Engineer: The target is an EthD family reductase, with this sequence: MIRVLTLYPSKEGSKFNFDYYINKHMKLVRDRLGDSLLKDEVDQGLGTIEPGTPAPFQVVCHMWFNSMDEMRESMGTHGPELVADIPNYTDIVPVSQVSEISVS

The starting nanobody is: EVQLVESGGGLVQPGGSLRLSCAASGFTFDIFYGIGWVRRAPGKGEELVAYIFPFFDYTWYADSVKGRFTISADISKNTAYLQMNSLRVEDTAVYYCARARIVGKDEIGPDYWGQGTLVTVSS

Modelled complex:
């Protein structure tokens, strides 16, 4: 099972329209990826384990896929359209990580 | 630091072939970054020739090169390639690789550039 993380770094002066992200962007993601997307979760950063420390990422998206091949095929088909929507809610350039889930 | 290093340019006769390489460092191919090739011929502006987003295996070609040029990438080597076949005199240009992002519907924004490699097609 594969997880794709999309991490939006916290930056002073950056813009992130969370209402658009949740109601428009993530709806588009689910509509396009369909059954290949097993689950998605979105987090808003609260901080680090050290009190009073700002979160390094203000928003984190988690997406689950059955396999690397299924993820690449689905994201290959729909990914460019989904990435093209990013400027509609943020000027942040996100970071991604693809991981194999070893323990769940 | 983002760096892009082109190689593979040279002199070739019409109908010949060349393969350009673009070795990237300072970033990895992920869902947000790809590589594009832009060429500049003498007396002409810049022309976006082709680009690839290797994570998606998503490619695009200018009409002027469709069917003749093929872009590819080796993610493990962090390198993109432009195979140029059936070369014509009008393909003579300096070819630059650039890191690209999708910046909107049908819009690609280059943000880092290589030094360029000269391709000369002449009999």
């Amino acid at each position: 099972m594969i997880r794709v993380l999309t991490l939006y770094p916290s930056k002073e002066g950056s813009k992130f329209n969370f209402d658009y992200y949740i109601n428009k962007h993530m709806k588009l993601v689910r509509d396009r990826l369909g059954d290949s997307l097993l689950k998605d979760e979105v987090d808003q950063g609260l901080g680090t384990i050290e009190p009073g420390t700002p979160a390094p990422f203000q928003v984190v998206c988690h997406m689950w896929f059955n396999s690397m091949d299924e993820m690449r095929e689905s994201m290959g088909t729909h990914g460019p359209e989904l990435v093209a929507d990013i400027p509609n809610y943020t000027d942040i350039v996100p970071v991604s990580q693809v991981s194999e889930i070893s323990v769940s | 630091e983002v760096q892009l290093v082109e190689s593979g340019g040279g002199l070739v006769q019409p109908g010949g072939s060349l393969r350009l390489s673009c070795a990237a460092s300072g970033f990895t191919f992920d869902i947000f970054y790809g590589i594009g090739w832009v060429r500049r011929a003498p007396g002409k502006g810049e022309e976006l020739v082709a680009y690839i987003f290797p994570f998606f295996d998503y490619t695009w070609y200018a009409d002027s090169v469709k069917g003749r040029f093929t872009i590819s990438a080796d993610i493990s080597k962090n390198t993109a390639y432009l195979q140029m076949n059936s070369l014509r005199v009008e393909d003579t240009a300096v070819y630059y690789c650039a890191r690209a992002r999708i910046v909107g519907k049908d819009e690609i924004g280059p943000d880092y550039w290589g030094q360029g490699t000269l391709v000369t097609v002449s009999s």

Analyst: Everything said here about structures and binding comes from computational prediction rather than measurement.

Engineer: Numbering each chain sequentially, the first candidate changes the binder by F32→Y in CDR1 and I102→P in CDR3. How does it fare?

Analyst: It ranks better than the start and becomes the reference. Binder Y32 keeps the phenylalanine's contacts with target V83, I86 and P94, gives up T6, V95 and S96, and gains V93. Binder P102 sits against target P80, V83 and A84, just as isoleucine did. Elsewhere, binder I31 loses target M75 and binder F55 loses target M71. Both new rings plausibly suit this nonpolar surface, but neither can be credited alone.

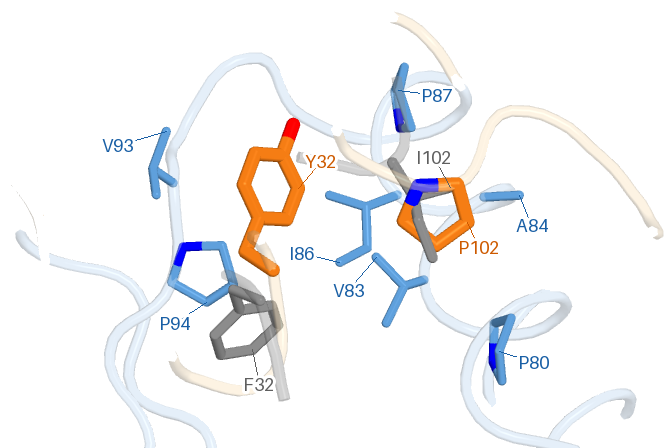
Binder F32→Y and I102→P, with old side chains gray, new ones orange, and target residues including P80, V83, I86 and V93 blue. Only one of the repeated predictions is pictured each time, with dashes for its possible hydrogen bonds; a bond that most other predictions lack is treated as absent in the text.

Engineer: What about F55→W with F56→S, in CDR2?

Analyst: That pair is predicted to be very damaging. In the reference, binder F55 touches target V98 and makes a backbone hydrogen bond to target R72, while binder F56 covers target M75, G79, P80 and V83. The candidate has no reliable placement. Serine probably cannot cover that helix, though the bulkier tryptophan may contribute.

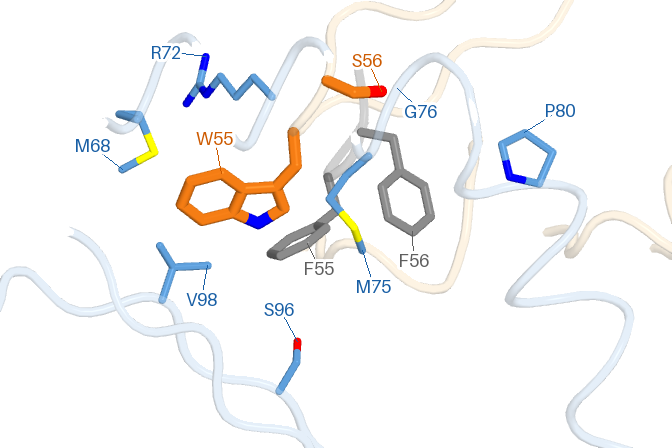
Binder F55→W and F56→S with target R72, M75, P80 and V98.

Engineer: And F56→Y with Y58→F?

Analyst: It ranks far worse, and its docking is uncertain. Binder F56 and Y58 both lean on target P80 in the reference, and these mutations only move a hydroxyl from one ring to the other. A polar group may be unwelcome at 56, or missed at 58.

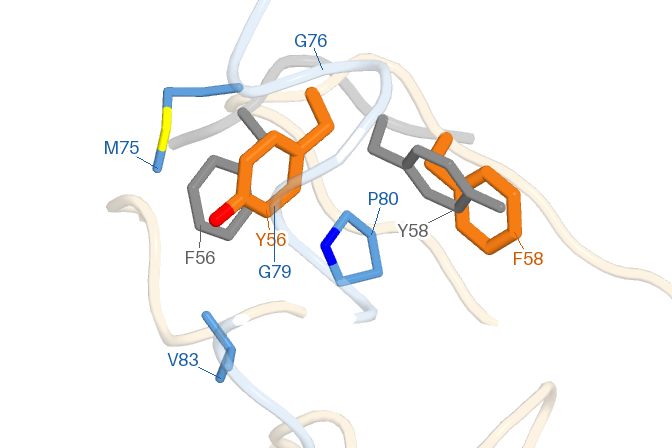
Binder F56→Y and Y58→F beside target M75, G79, P80 and V83.

Engineer: How does D30→L do alongside F55→W?

Analyst: The combination is predicted to be harmful. Binder D30 only grazes target P94 and S96, while binder F55 has its contacts with target R72 and V98. No dependable complex emerges to show what the replacements do. Both candidates with W55 lose ground, although each has another mutation.

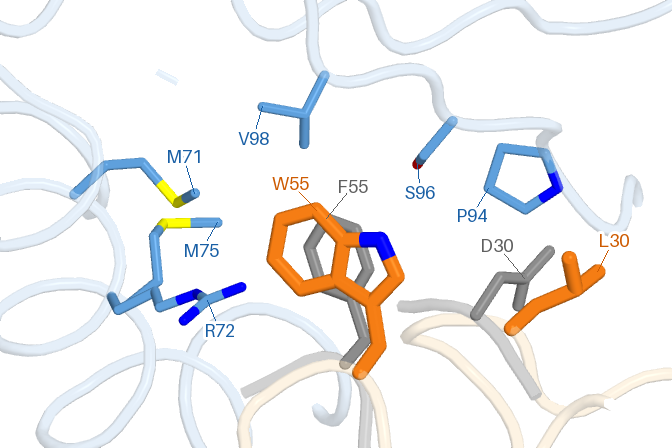
Binder D30→L and F55→W near target R72, P94, S96 and V98.

Engineer: Suppose two methionines go in, F53→M and R101→M.

Analyst: That candidate ranks worse. Binder F53 and R101 only brushed target P80 and P87, respectively, whereas M53 settles against target P80 and M101 against target V83. However, binder Y32 loses target V93 and binder F56 loses target V83. The new packing may come at the expense of more useful aromatic contacts.

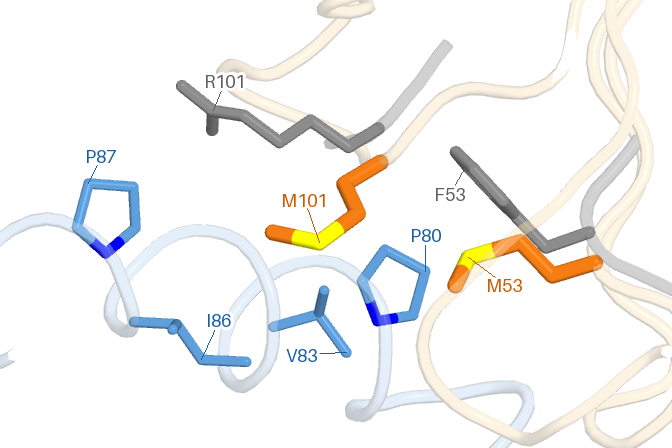
Binder F53→M and R101→M with target P80, V83, I86 and P87.

Engineer: What happens with D30→M and G104→N?

Analyst: They are predicted to be severely damaging, leaving no trustworthy binding geometry. Binder D30 skims target P94 and S96, and binder G104 skims target A84. Such light contacts do not explain the drop, though glycine may allow a loop shape that asparagine disfavors.

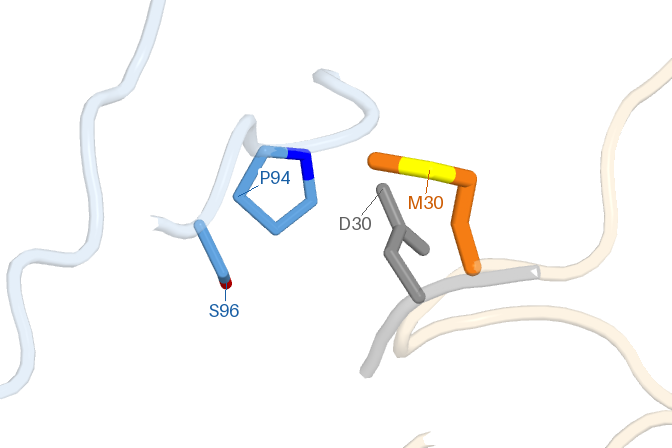
Binder D30→M beside target P94 and S96.

Engineer: What if Y32→F restores the starting residue, together with F56→R?

Analyst: This ranks far worse and cannot be placed with confidence. Binder Y32 had rested on target V83, I86, V93 and P94. Since phenylalanine occupied much of that patch in the start, suspicion falls more on arginine, which puts a charge where binder F56 met a nonpolar helix face.

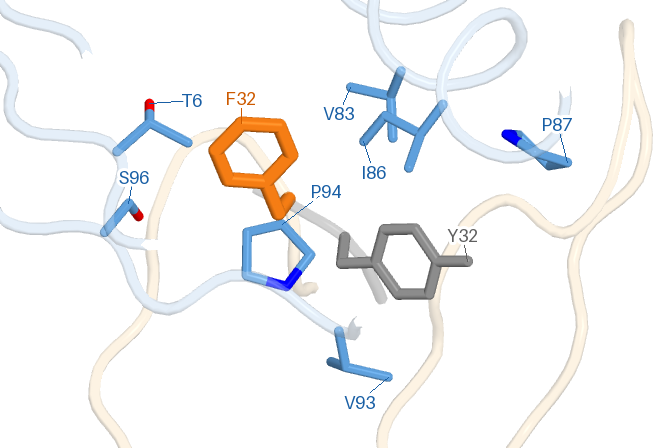
Binder Y32→F among target V83, I86, V93 and P94.

Engineer: How about the CDR1 neighbors, I31→W and Y32→R?

Analyst: They are predicted to be advantageous, and both join P102 in the new reference. Binder I31 touched target S96, but W31 reaches target V83, I86, V93 and P94, the patch Y32 had held. Binder R32 only brushes target V93. The job of covering this hydrophobic patch thus appears to pass from 32 to 31. Binder F53 also gains packing with target P80, and binder K105 with target E81, while binder F55 loses target V98 and binder F56 loses target M75. The benefit could lie anywhere in this rearrangement.

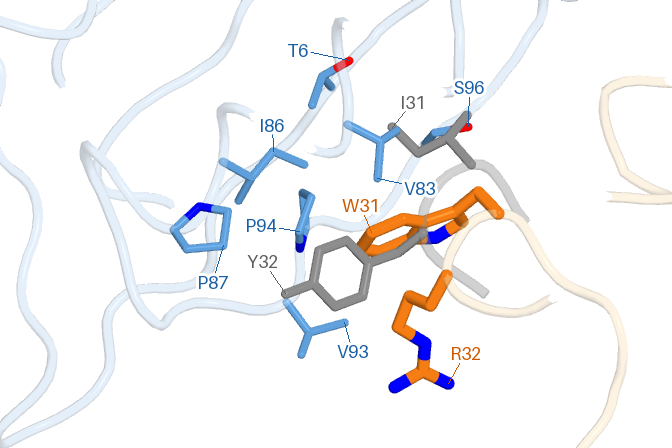
Binder I31→W and Y32→R with target V83, I86, V93, P94 and S96.

Engineer: From there, what do P102→M and V103→I do?

Analyst: The candidate ranks far worse, with no clear docking. Binder P102 fits against target P80, V83 and A84, while binder V103 hardly reaches A84. Methionine may fit that spot less well than proline or the starting isoleucine, but its effect is not isolated.

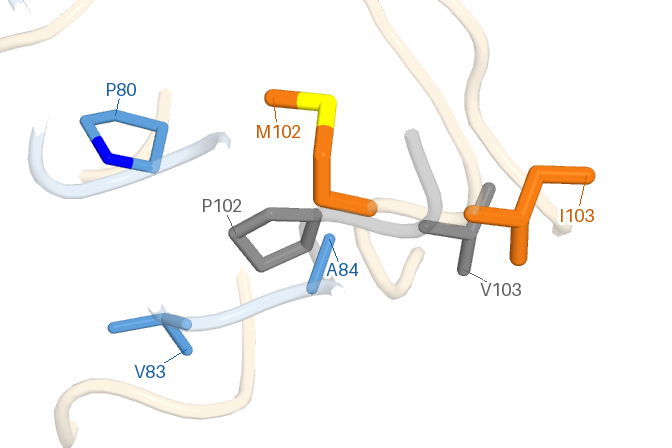
Binder P102→M and V103→I near target P80, V83 and A84.

Engineer: And W31→V paired with F56→K?

Analyst: These are predicted to be very harmful. Binder W31 spans target V83, I86, V93 and P94, and binder F56 now lies along target G76, G79, P80 and V83. Trading both rings for a short branch and a charged chain probably removes much of the hydrophobic contact, and no credible complex remains.

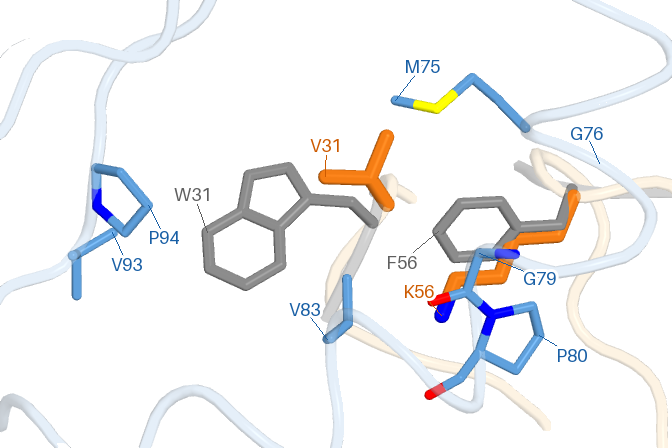
Binder W31→V and F56→K, laid onto the reference pose, with target G79, P80, V83, V93 and P94.

Engineer: What comes of F56→Y with K105→R?

Analyst: It ranks far worse, and the binder's position is unresolved. Arginine keeps the charge of binder K105, which touches target E81, and tyrosine keeps the ring that lies over target G79 and P80. Another steep fall with Y56 suggests that even an added hydroxyl is costly there, without proving it.

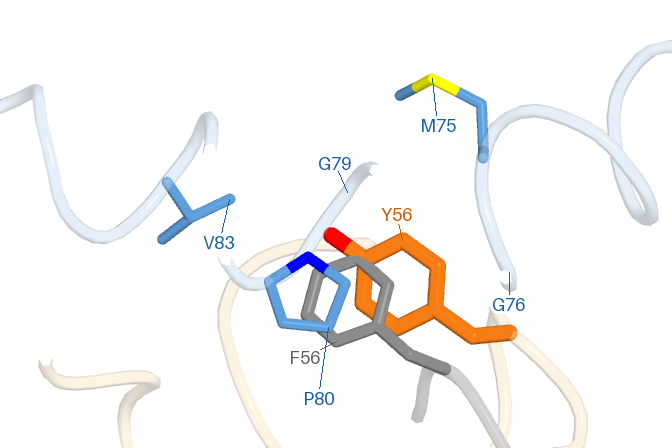
Binder F56→Y beside target G76, G79, P80 and V83.

Engineer: How does F53→M fare with V103→S?

Analyst: The pair is predicted to be highly damaging and yields no convincing arrangement. Binder F53 now rests on target P80, so its ring may matter more than before. Binder V103 has little contact with target A84, although serine could alter the loop itself.

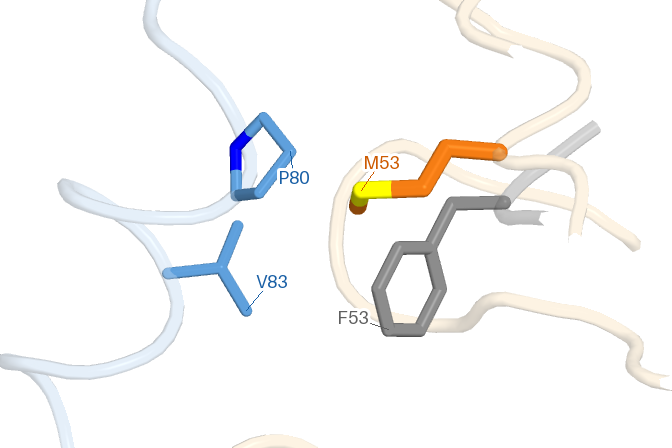
Binder F53→M near target P80 and V83.

Engineer: What about the binder's R32→M plus P102→S?

Analyst: That ranks far worse, without a reliable pose. Binder R32 has only a glancing contact with target V93, whereas binder P102 meets target P80, V83 and A84. A small polar serine on that nonpolar surface seems the likelier cause, but the mutations cannot be separated.

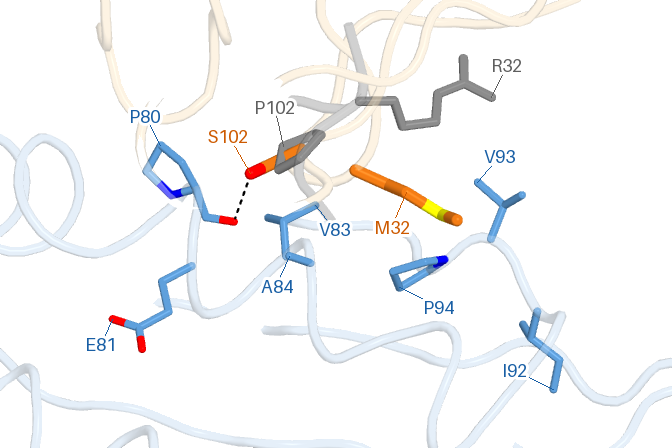
Binder R32→M and P102→S with target P80, V83, A84 and V93.

Engineer: And F53→D with V103→L?

Analyst: Together they are predicted to be strongly harmful, and the placement becomes doubtful. Aspartate replaces the binder ring on target P80 with a charge that proline's side chain cannot complement. The faint contact between binder V103 and target A84 says little about leucine's share.

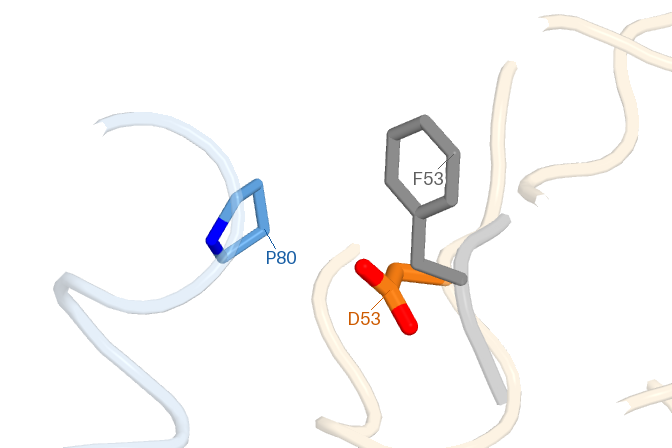
Binder F53→D, overlaid on the reference pose, beside target P80.

Engineer: What does F56→S do in combination with P102→Y?

Analyst: It ranks far worse, with no settled binding mode. Binder F56 and P102 both press on target P80 and V83. Shrinking one while enlarging the other could leave a gap and a clash along the same helix.

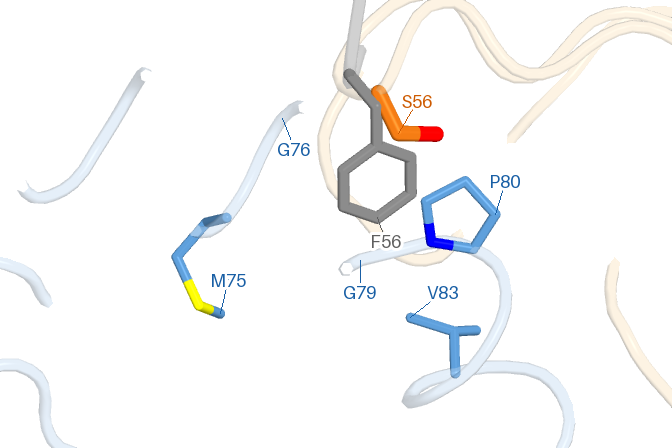
Binder F56→S with target G76, G79, P80 and V83.

Engineer: How about W31→F and P110→L?

Analyst: This candidate is predicted to be helpful and becomes the reference. Binder F31 keeps tryptophan's contacts with target V83, V93 and P94 but lets go of I86, so a smaller ring seems sufficient. Binder position 110, in CDR3, makes no consistent target contact as either proline or leucine. The contacts do not explain the gain, and either mutation could be responsible.

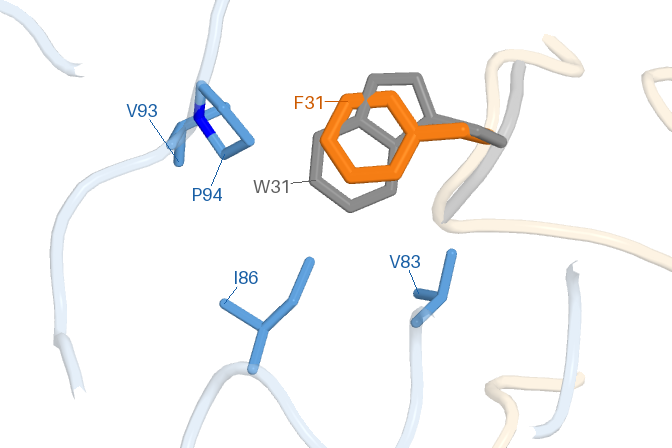
Binder W31→F among target V83, I86, V93 and P94.

Engineer: What happens with F53→D and F56→M?

Analyst: They rank far worse, so the reference stands. The binder loses the F53 ring on target P80 and the F56 ring along target G76, G79, P80 and V83, and no longer docks convincingly. Methionine is hydrophobic but lacks a flat face, and aspartate adds charge, so either may be at fault.

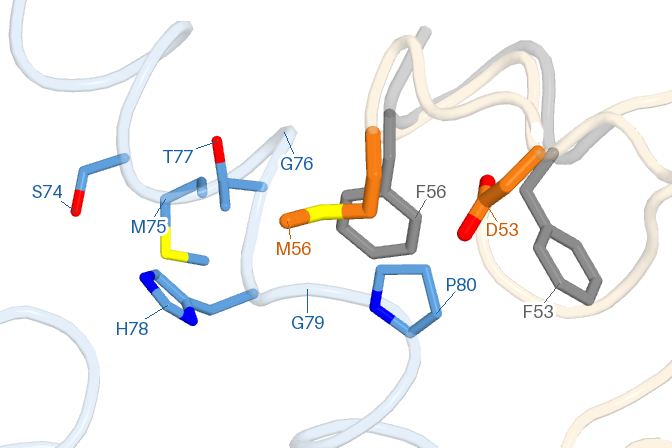
Binder F53→D and F56→M, superposed on the reference pose, near target G76, G79 and P80.

Engineer: Which design is best overall?

Analyst: The one carrying I31→F, F32→R, I102→P and P110→L relative to the start. It ranks far better than the start, and its interface is predicted with moderate confidence. Its sequence is: EVQLVESGGGLVQPGGSLRLSCAASGFTFDFRYGIGWVRRAPGKGEELVAYIFPFFDYTWYADSVKGRFTISADISKNTAYLQMNSLRVEDTAVYYCARARPVGKDEIGLDYWGQGTLVTVSS

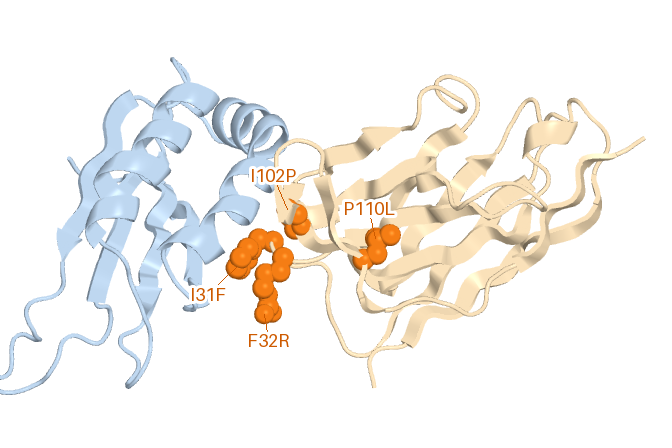
The whole final complex, with the target pale blue, the binder pale orange and side chains that differ from the start as orange spheres.

Engineer: So what does this target want from a binder?

Analyst: The predictions favor nonpolar coverage of the target's helical surface from G76 to A84 and its loop residues V93 and P94. An aromatic residue in CDR1 bridges target V83 and that loop, and in the best design it is binder F31, with binder R32 alongside on target V93. In CDR2 they favor phenylalanine at 56, whose flat face can plausibly approach closely over target G76 and G79, with binder F53 and Y58 around target P80. In CDR3 they favor a compact nonpolar residue at 102, here proline. Binder K105 touches target E81 but also lies near the like charge of the target's own R32, so its value is less clear.

The predictions argue against replacing binder F56, even with tyrosine, against giving up the ring at 53, and against serine, methionine or tyrosine at 102. Every candidate carries paired mutations, so these preferences for single positions remain inferences.